Q: What surface of the target does this binder cover? The target is the transcriptional activator protein CopR from Mesorhizobium: MSNGAVLVVEDETMILLDLESALEEAGFEVVSAGNAADAMALFDADPAKFKALLSDIRLGPGPSGWEIARHVRQANITIPIVYISGDSAGQWGVEGVPNSIMITKPFFLPQVITAISTLLNQQTLLEPPTG

The starting design is a 65-residue minibinder: SDKFFYFMHRMSRIYQRIVQNGDADAREEVKEIFEEVAEEDFTENQRKILEQSLEQLLAMVESLQ

Backbone model:
């Protein structure tokens, strides 16, 4: 659990608090942002700190979760990415980064936790065996 | 947190079966999880999240009937 933080991006405070609470109880360190500009600034300040991105797609004015995901993948091409979508599910095939997961609202917290852990496990399986 | 993860994964798989296949047999699995969660030690927040999630699953299963 001390090997990195999940960057959580959500502009609705109540939703952000629910996501933070569930992830923290699952043992993840969480860093949160309310918009894309803050999220990218947090990530760029210390890219190695982050092991996953969990982002709502629609974040109000400015860039969307699509842009955040592409941005973080430039620095870490295998970083786990989970999108949360209210009404953008049809765009995931065109806009989504490879090997990402999309979860529709209203979301089910076990699904969010499982998506992150599944992608982290897939990333680990691609690494050489530790000896 | 390993037991918390276990139940979260288990509930996520039930959710997928309900959404994809309309699996009405999930009701008994959800009831089993309620009983197992009641017997385990969790933090108050963990228990709240697990029970709220289980209630959501039950509501989904009930809507299939």
């Amino acid at each position: 659990m001390s090997n990195g933080a999940v960057l959580v991006v959500e502009d609705e405070t109540m939703i952000l608090l629910d996501l933070e609470s569930a992830l923290e109880e699952a043992g993840f360190e969480v860093v949160s942002a309310g918009n894309a500009a803050d999220a990218m600034a947090l990530f760029d300040a210390d890219p190695a700190k982050f092991k996953a991105l969990l982002s709502d797609i629609r974040l109000g004015p400015g860039p969307s979760g699509w842009e955040i995901a592409r941005h973080v993948r430039q620095a870490n091409i295998t970083i786990p990415i989970v999108y949360i979508s209210g009404d953008s599910a049809g765009q995931w095939g065109v806009e989504g980064v490879p090997n990402s997961i999309m979860i529709t609202k209203p979301f089910f917290l076990p699904q969010v936790i499982t998506a992150i852990s599944t992608l982290l496990n897939q990333q680990t399986l691609l690494e050489p065996p530790t000896g | 947190s390993d037991k918390f993860f276990y139940f979260m994964h288990r509930m996520s798989r039930i959710y997928q079966r309900i959404v994809q296949n309309g699996d009405a047999d999930a009701r008994e699995e959800v009831k089993e999880i309620f009983e197992e969660v009641a017997e385990e030690d969790f933090t108050e927040n963990q228990r709240k999240i697990l029970e709220q999630s289980l209630e959501q699953l039950l509501a989904m299963v009930e809507s299939l009937q």

A: It covers two helical stretches of CopR and their adjoining loops, a largely nonpolar patch with acidic and polar residues alongside. The binder meets it mainly with its first and third helices. All the structures and outcomes here are computed predictions, untested by experiment.

Q: Real talk, is F5I bad news for binding?

A: No, good news: predicted binding rises. In the binder's first helix, Phe5 rests against target Phe28, Ile113 and Ser117, whereas Ile5 leans on target Ala26. A smaller hydrophobic side chain may fit more easily, though the contacts alone don't explain the gain. This variant becomes the current lead.

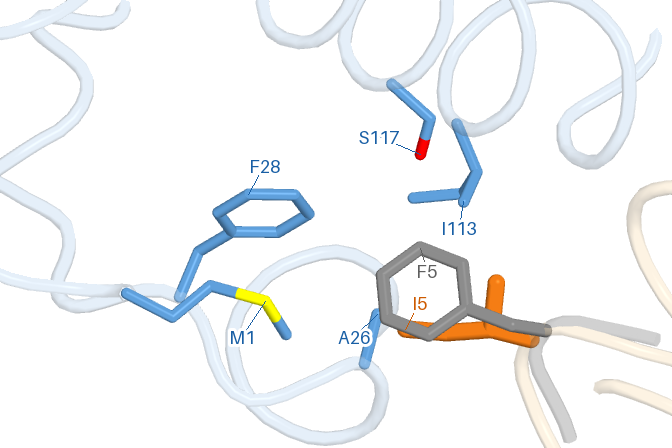
F5I near target Ala26, Phe28, Ile113 and Ser117, with the old side chain gray, the new one orange and target residues blue. Only one of the repeated predictions is pictured each time, with dashes for its possible hydrogen bonds; the text counts only contacts that most of the models share.

Q: Would the variant with I5M, M8L and L57R bind less well than the current lead?

A: Yes, far less well in the prediction, which finds no reliable placement for it. In the lead, Ile5 touches target Ala26, Met8 lies against target Leu109, Pro110 and Ile113, and Leu57 meets target Phe108. Three nonpolar contacts change at once, so no single mutation takes the blame.

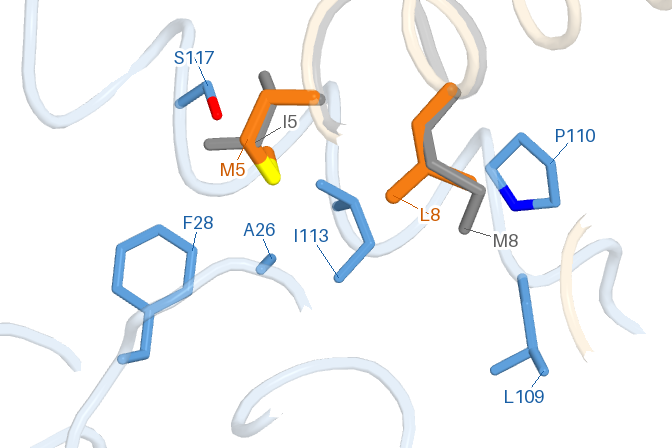
M8L and I5M laid onto the lead's pose, near target Ala26, Leu109, Pro110 and Ile113.

Q: I'm tempted to drop M8K. Would I miss a better binder?

A: No, drop it; predicted binding declines sharply, with no dependable pose. Met8, in the binder's first helix, covers target Leu109, Pro110 and Ile113. Lysine is similarly long and flexible, but burying its charge against those nonpolar residues is probably costly.

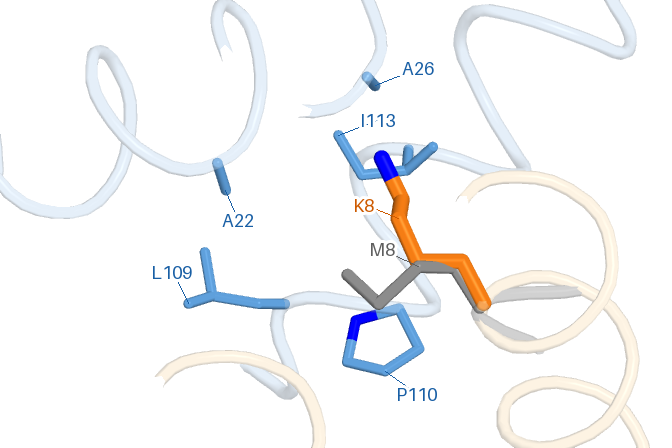
M8K laid onto the lead's pose, near target Leu109, Pro110 and Ile113.

Q: Is N45K bad news for binding?

A: No, the prediction is neutral. Early in the binder's third helix, asparagine and lysine both rest against target Glu25. Opposite charges might seem attractive, but no salt bridge appears, and the lead stays unchanged.

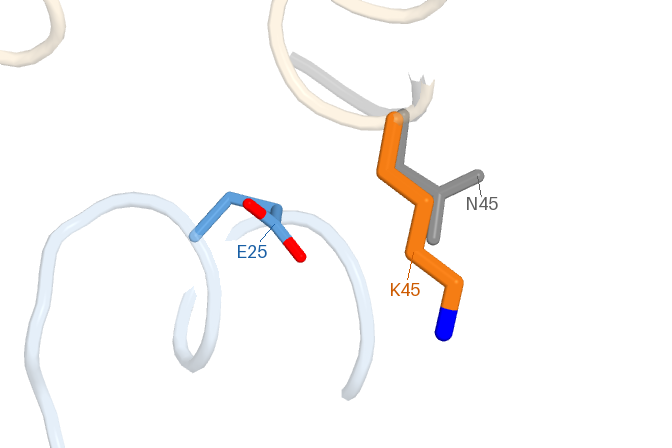
N45K beside target Glu25.

Q: Would combining S12F, N45K and I49F weaken binding?

A: No, that variant is predicted to bind better. Binder Phe12 keeps serine's contacts with target Pro110 and Thr114 and adds Gln111, which binder Tyr15 lets go. Binder position 49 goes from touching target Ala22 and Glu25 to spanning Asp18, Ser21, Ala22 and Leu109. Binder Lys45 still rests on target Glu25 and is neutral alone, so broader coverage by one or both rings is the likely explanation. All three mutations carry forward.

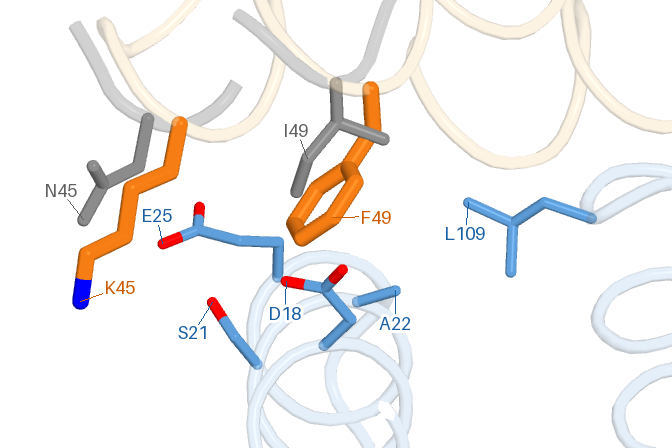
I49F and N45K with target Asp18, Ser21, Ala22, Glu25 and Leu109.

Q: If I skip the reversal, F49I, do I miss a better binder?

A: No, skip it; modelled binding declines. Isoleucine touches target Ser21, Ala22 and Glu25 but misses Asp18 and Leu109. Hydrogen bonds also vanish between binder His9 and target Ser117, and from binder Thr43 and Gln46 to target Glu25. This suggests that the ring's reach helps seat the wider interface.

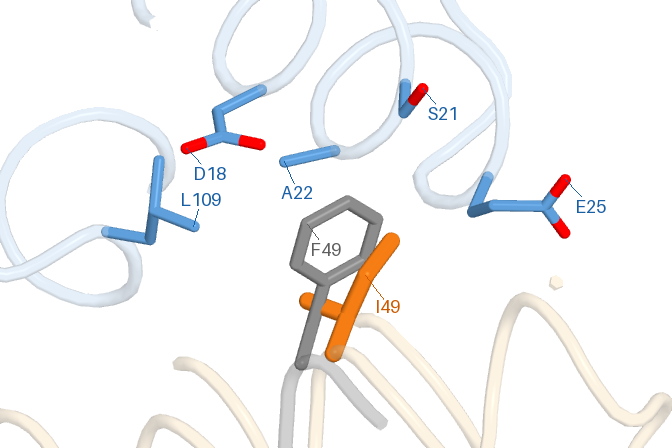
F49I with target Asp18, Ser21, Ala22, Glu25 and Leu109.

Q: Does D2E spell trouble for binding?

A: No, predicted binding is about the same. Neither acidic side chain, near the binder's N-terminus, makes lasting contact with the target. The lead keeps Asp2.

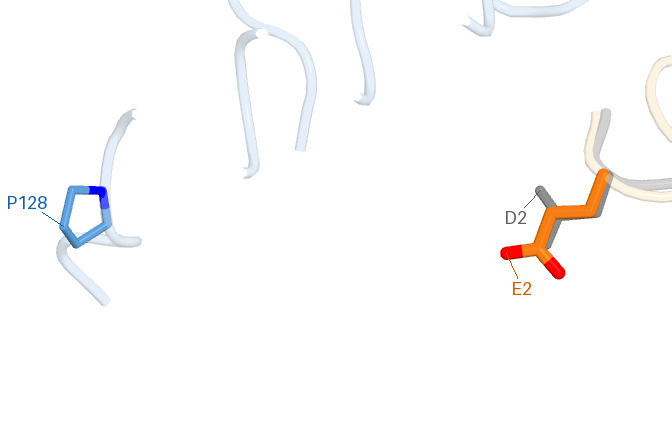
D2E with target Pro128.

Q: Would the S1D, M8Q and Q46Y variant bind less well than the current lead?

A: Yes, it is expected to bind far less well, and its placement is uncertain. In the lead, Ser1 makes backbone hydrogen bonds with target Glu25 and Ala26, Met8 covers the nonpolar patch, and Gln46 hydrogen-bonds to the backbone of target Glu25. Polar glutamine may suit that patch poorly, and bulky tyrosine may break the last bond, but the effects can't be separated.

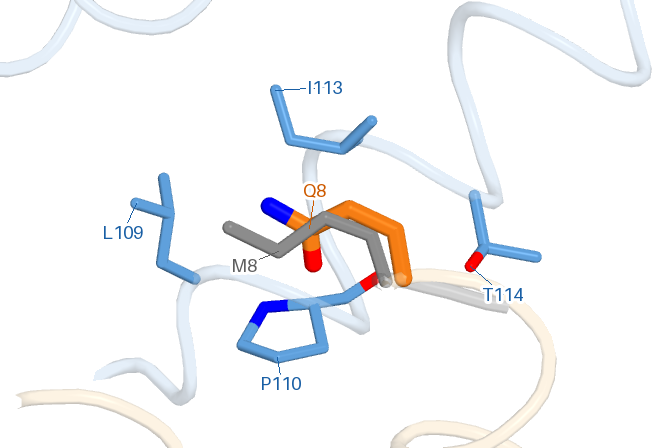
M8Q laid onto the lead's pose, near target Leu109, Pro110, Ile113 and Thr114.

Q: I'm inclined to leave out L57N. Would that cost me a better binder?

A: No, it is predicted to bind about the same. Leu57, in the binder's third helix, lies against target Phe108, while asparagine only grazes it. That contact seems to contribute little. The lead keeps leucine.

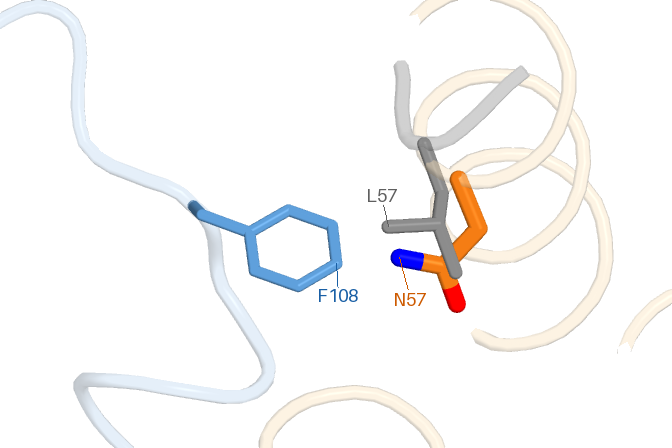
L57N beside target Phe108.

Q: Are D2N, M8D and L57M together bad news?

A: Yes, computed binding suffers badly, and no convincing pose emerges. In the lead, Asp2 has no steady partner and Leu57 touches target Phe108, and both positions tolerate other single mutations. Suspicion therefore falls on M8D, which would put a short, charged side chain against target Leu109, Pro110 and Ile113.

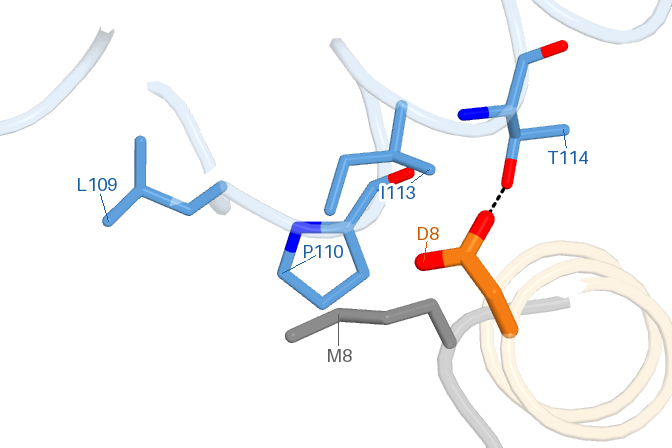
M8D with target Leu109, Pro110, Ile113 and Thr114.

Q: Would a variant with H9V, M11A and F49I bind less well?

A: No, about as well by prediction, so the lead stands. Binder Val9 keeps target Thr114 but loses histidine's hydrogen bond to Ser117. Binder Ala11 touches target Phe108 and Pro110, where Met11 meets only Pro110. Binder Ile49 retreats to target Ala22 and Glu25, while binder Ile5 gains target Ile113. Since F49I alone is unfavorable, one or both of the other mutations may compensate.

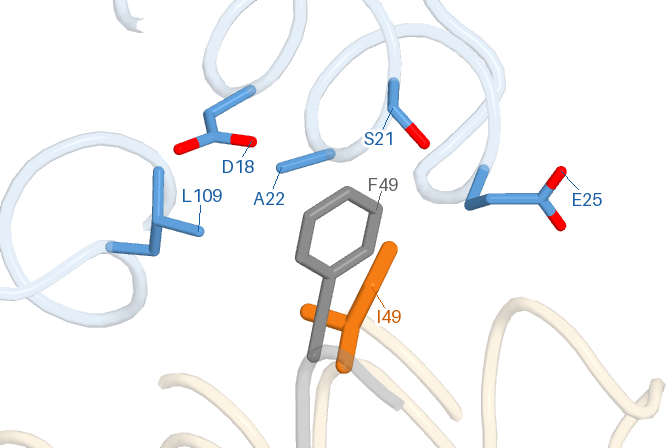
F49I among target Asp18, Ser21, Ala22, Glu25 and Leu109.

Q: Suppose I drop the D2Y, Y15L and Q46Y variant. Am I missing a better binder?

A: No, drop it; predicted binding falls steeply, without a trustworthy pose. Binder Asp2 has no steady contact to lose, but binder Tyr15 lies against target Phe108, and binder Gln46 bonds to the backbone of target Glu25. Losing the aromatic pairing or that bond could matter, though neither is isolated.

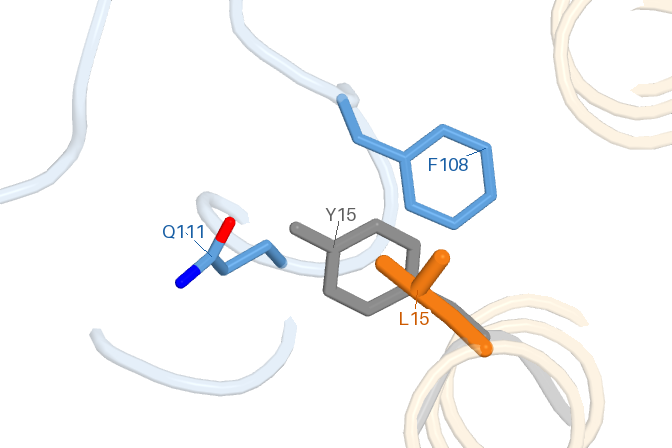
Y15L laid onto the lead's pose, near target Phe108 and Gln111.

Q: Frankly, are M11A, A38E and Q52R bad news for binding?

A: No, good news: modelled binding rises. Binder Ala11 again adds target Phe108 to the Pro110 contact, perhaps because a small side chain lets the helix settle closer. Binder position 38, in the second helix, has no steady target contact before or after. Binder Arg52 forms a salt bridge with target Asp18, where glutamine has no regular partner. This variant can't apportion the credit, and all three mutations join the current lead.

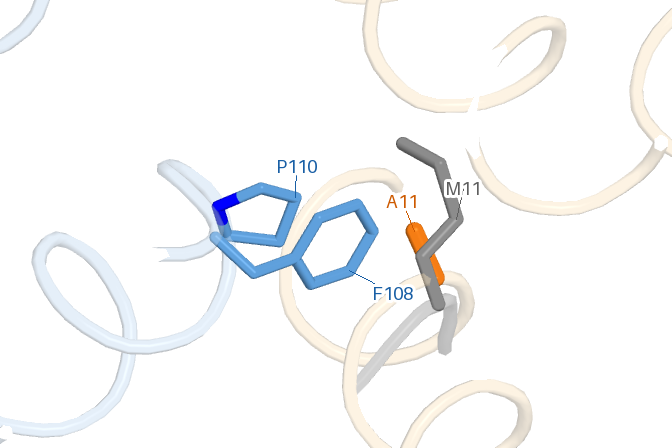
M11A beside target Phe108 and Pro110.

Q: Would the F49D variant bind less well than that lead?

A: Yes, less well, according to the prediction. Binder Phe49 covers target Ser21, Ala22 and Leu109, and aspartate keeps only Leu109. Binder Lys45 gains a hydrogen bond to target Ser21, but binder Ala11 loses target Phe108. Reduced coverage probably hurts, as may a negative charge near target Asp18 and Glu25.

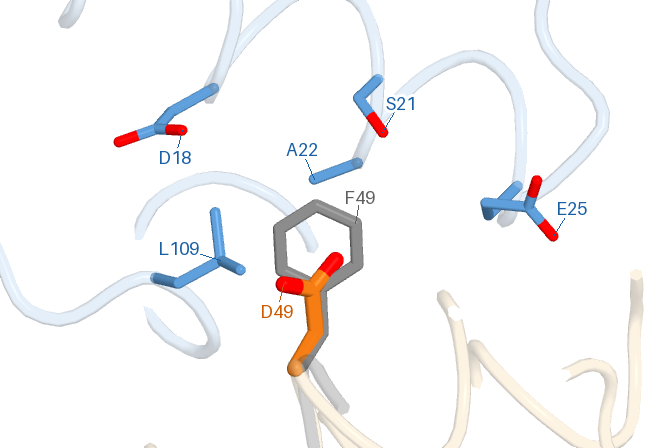
F49D with target Asp18, Ser21, Ala22, Glu25 and Leu109.

Q: I'm tempted to pass over A11L with Q46K and L57Y. Would I miss a better binder?

A: No, expected binding is far worse, and the binder has no well-defined placement. Leucine may crowd target Phe108 and Pro110 where binder Ala11 fits, lysine may forfeit binder Gln46's bond to target Glu25, and tyrosine adds bulk where binder Leu57 meets target Phe108. Any of these could contribute.

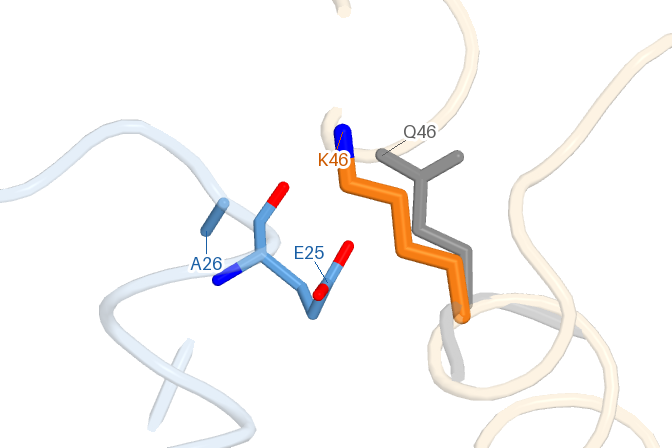
Q46K laid onto the lead's pose, near target Glu25 and Ala26.

Q: Is the combination of I5E, F49Y and R52L bad news?

A: Yes, predicted binding suffers, and the binder sits differently. Binder Ile5 touches target Ala26, Phe28 and Ser117 in the lead, whereas Glu5 has no lasting contact. Binder Tyr49 leaves phenylalanine's site for target Thr78, Asn99, Gln122 and Leu126. Binder Leu52 loses the salt bridge and just brushes target Asn99. Those new contacts reflect the changed pose, so they say little about tyrosine at the original site.

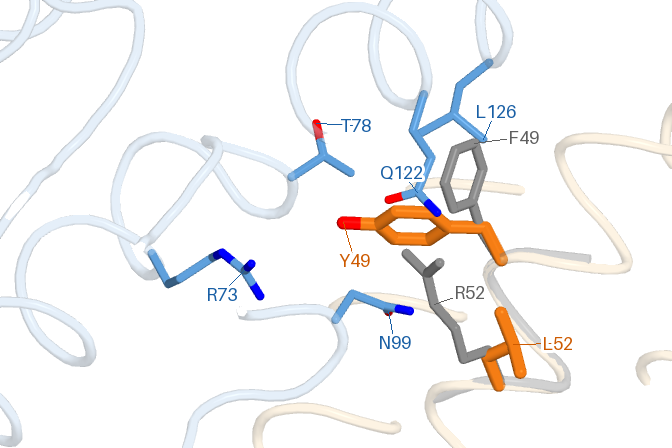
F49Y and R52L with the lead laid onto the variant's pose, near target Thr78, Asn99, Gln122 and Leu126.

Q: Would the F12L, Y15H and Q46V variant bind less well than the current lead?

A: Yes, far less well in the model, and the pose shifts. Binder Leu12 keeps target Pro110 and Gln111 but trades Thr114 for Phe108, which binder His15 still touches. Binder Val46 rests on target Glu25 without glutamine's hydrogen bond. Binder Ile5, His9 and Ala11 also lose target Phe28, Thr114 and Pro110, respectively, suggesting that the mutations together unseat the first helix.

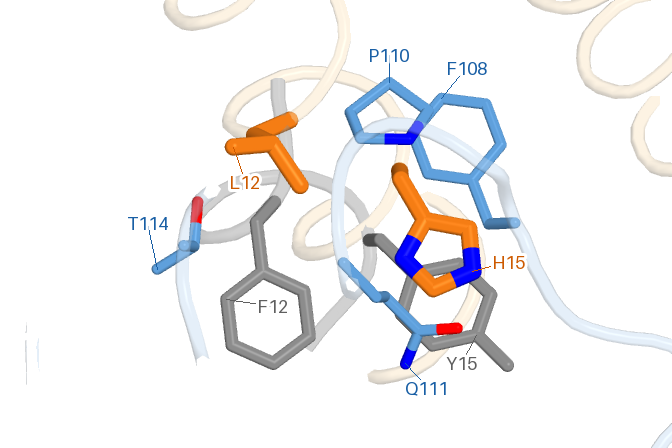
F12L and Y15H with target Phe108, Pro110, Gln111 and Thr114.

Q: Would dropping R52S mean missing a better binder?

A: No, it is predicted to bind about the same, and the lead keeps Arg52. Serine loses the salt bridge to target Asp18 and gains no steady contact, so that bridge seems dispensable. The earlier gain may owe more to M11A or A38E, though neither appears alone.

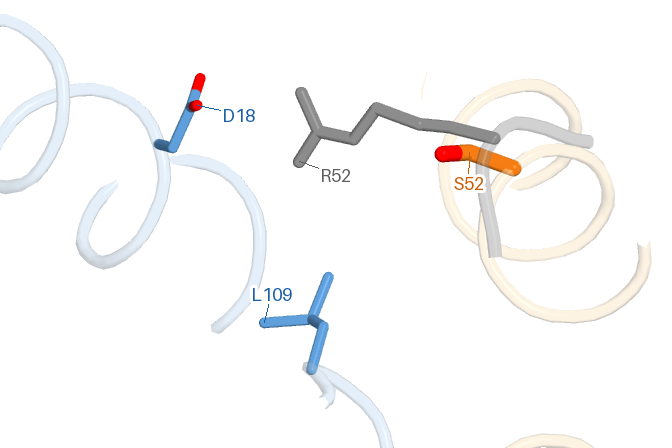
R52S with target Asp18 and Leu109.

Q: Which design comes out best overall?

A: The one carrying F5I, M11A, S12F, A38E, N45K, I49F and Q52R. It is predicted to bind far better than the start, with a confidently modelled interface. Its sequence is: SDKFIYFMHRAFRIYQRIVQNGDADAREEVKEIFEEVEEEDFTEKQRKFLERSLEQLLAMVESLQ

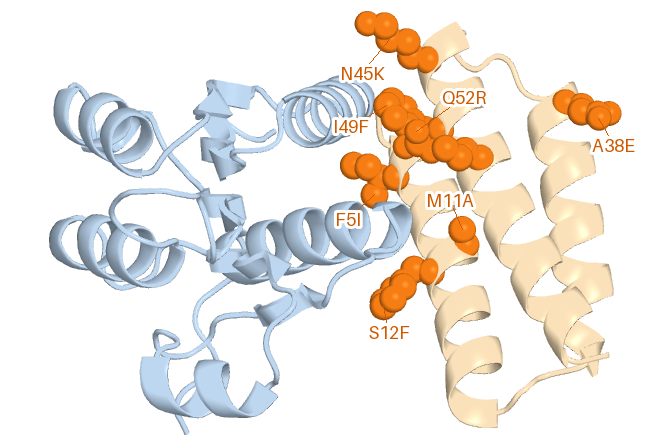
The whole final complex, with the target pale blue, the binder pale orange and side chains that differ from the start as orange spheres.

Q: So what does this target want from a binder?

A: The predictions favor well-fitted nonpolar coverage. Binder position 8 favors methionine against target Leu109, Pro110 and Ile113. Lysine alone is very damaging there, and variants carrying leucine, glutamine or aspartate alongside other mutations also fare far worse. Binder position 49 favors phenylalanine over isoleucine or aspartate, spanning target Ser21, Ala22 and Leu109, while binder position 5 favors isoleucine over phenylalanine.

With less certainty, because the mutations come in groups, they favor a small binder residue at 11 and aromatic rings at 12 and 15, around target Phe108 and Pro110. They also favor keeping binder Gln46 bonded to the backbone of target Glu25, since every variant replacing it fares far worse. Binder positions 2, 45, 52 and 57 each tolerate a single substitution, and pairing charges with the target's acidic residues brings no clear predicted gain. Above all, the predictions argue against putting charge at binder positions 8 and 49, where nonpolar side chains appear to carry the interface.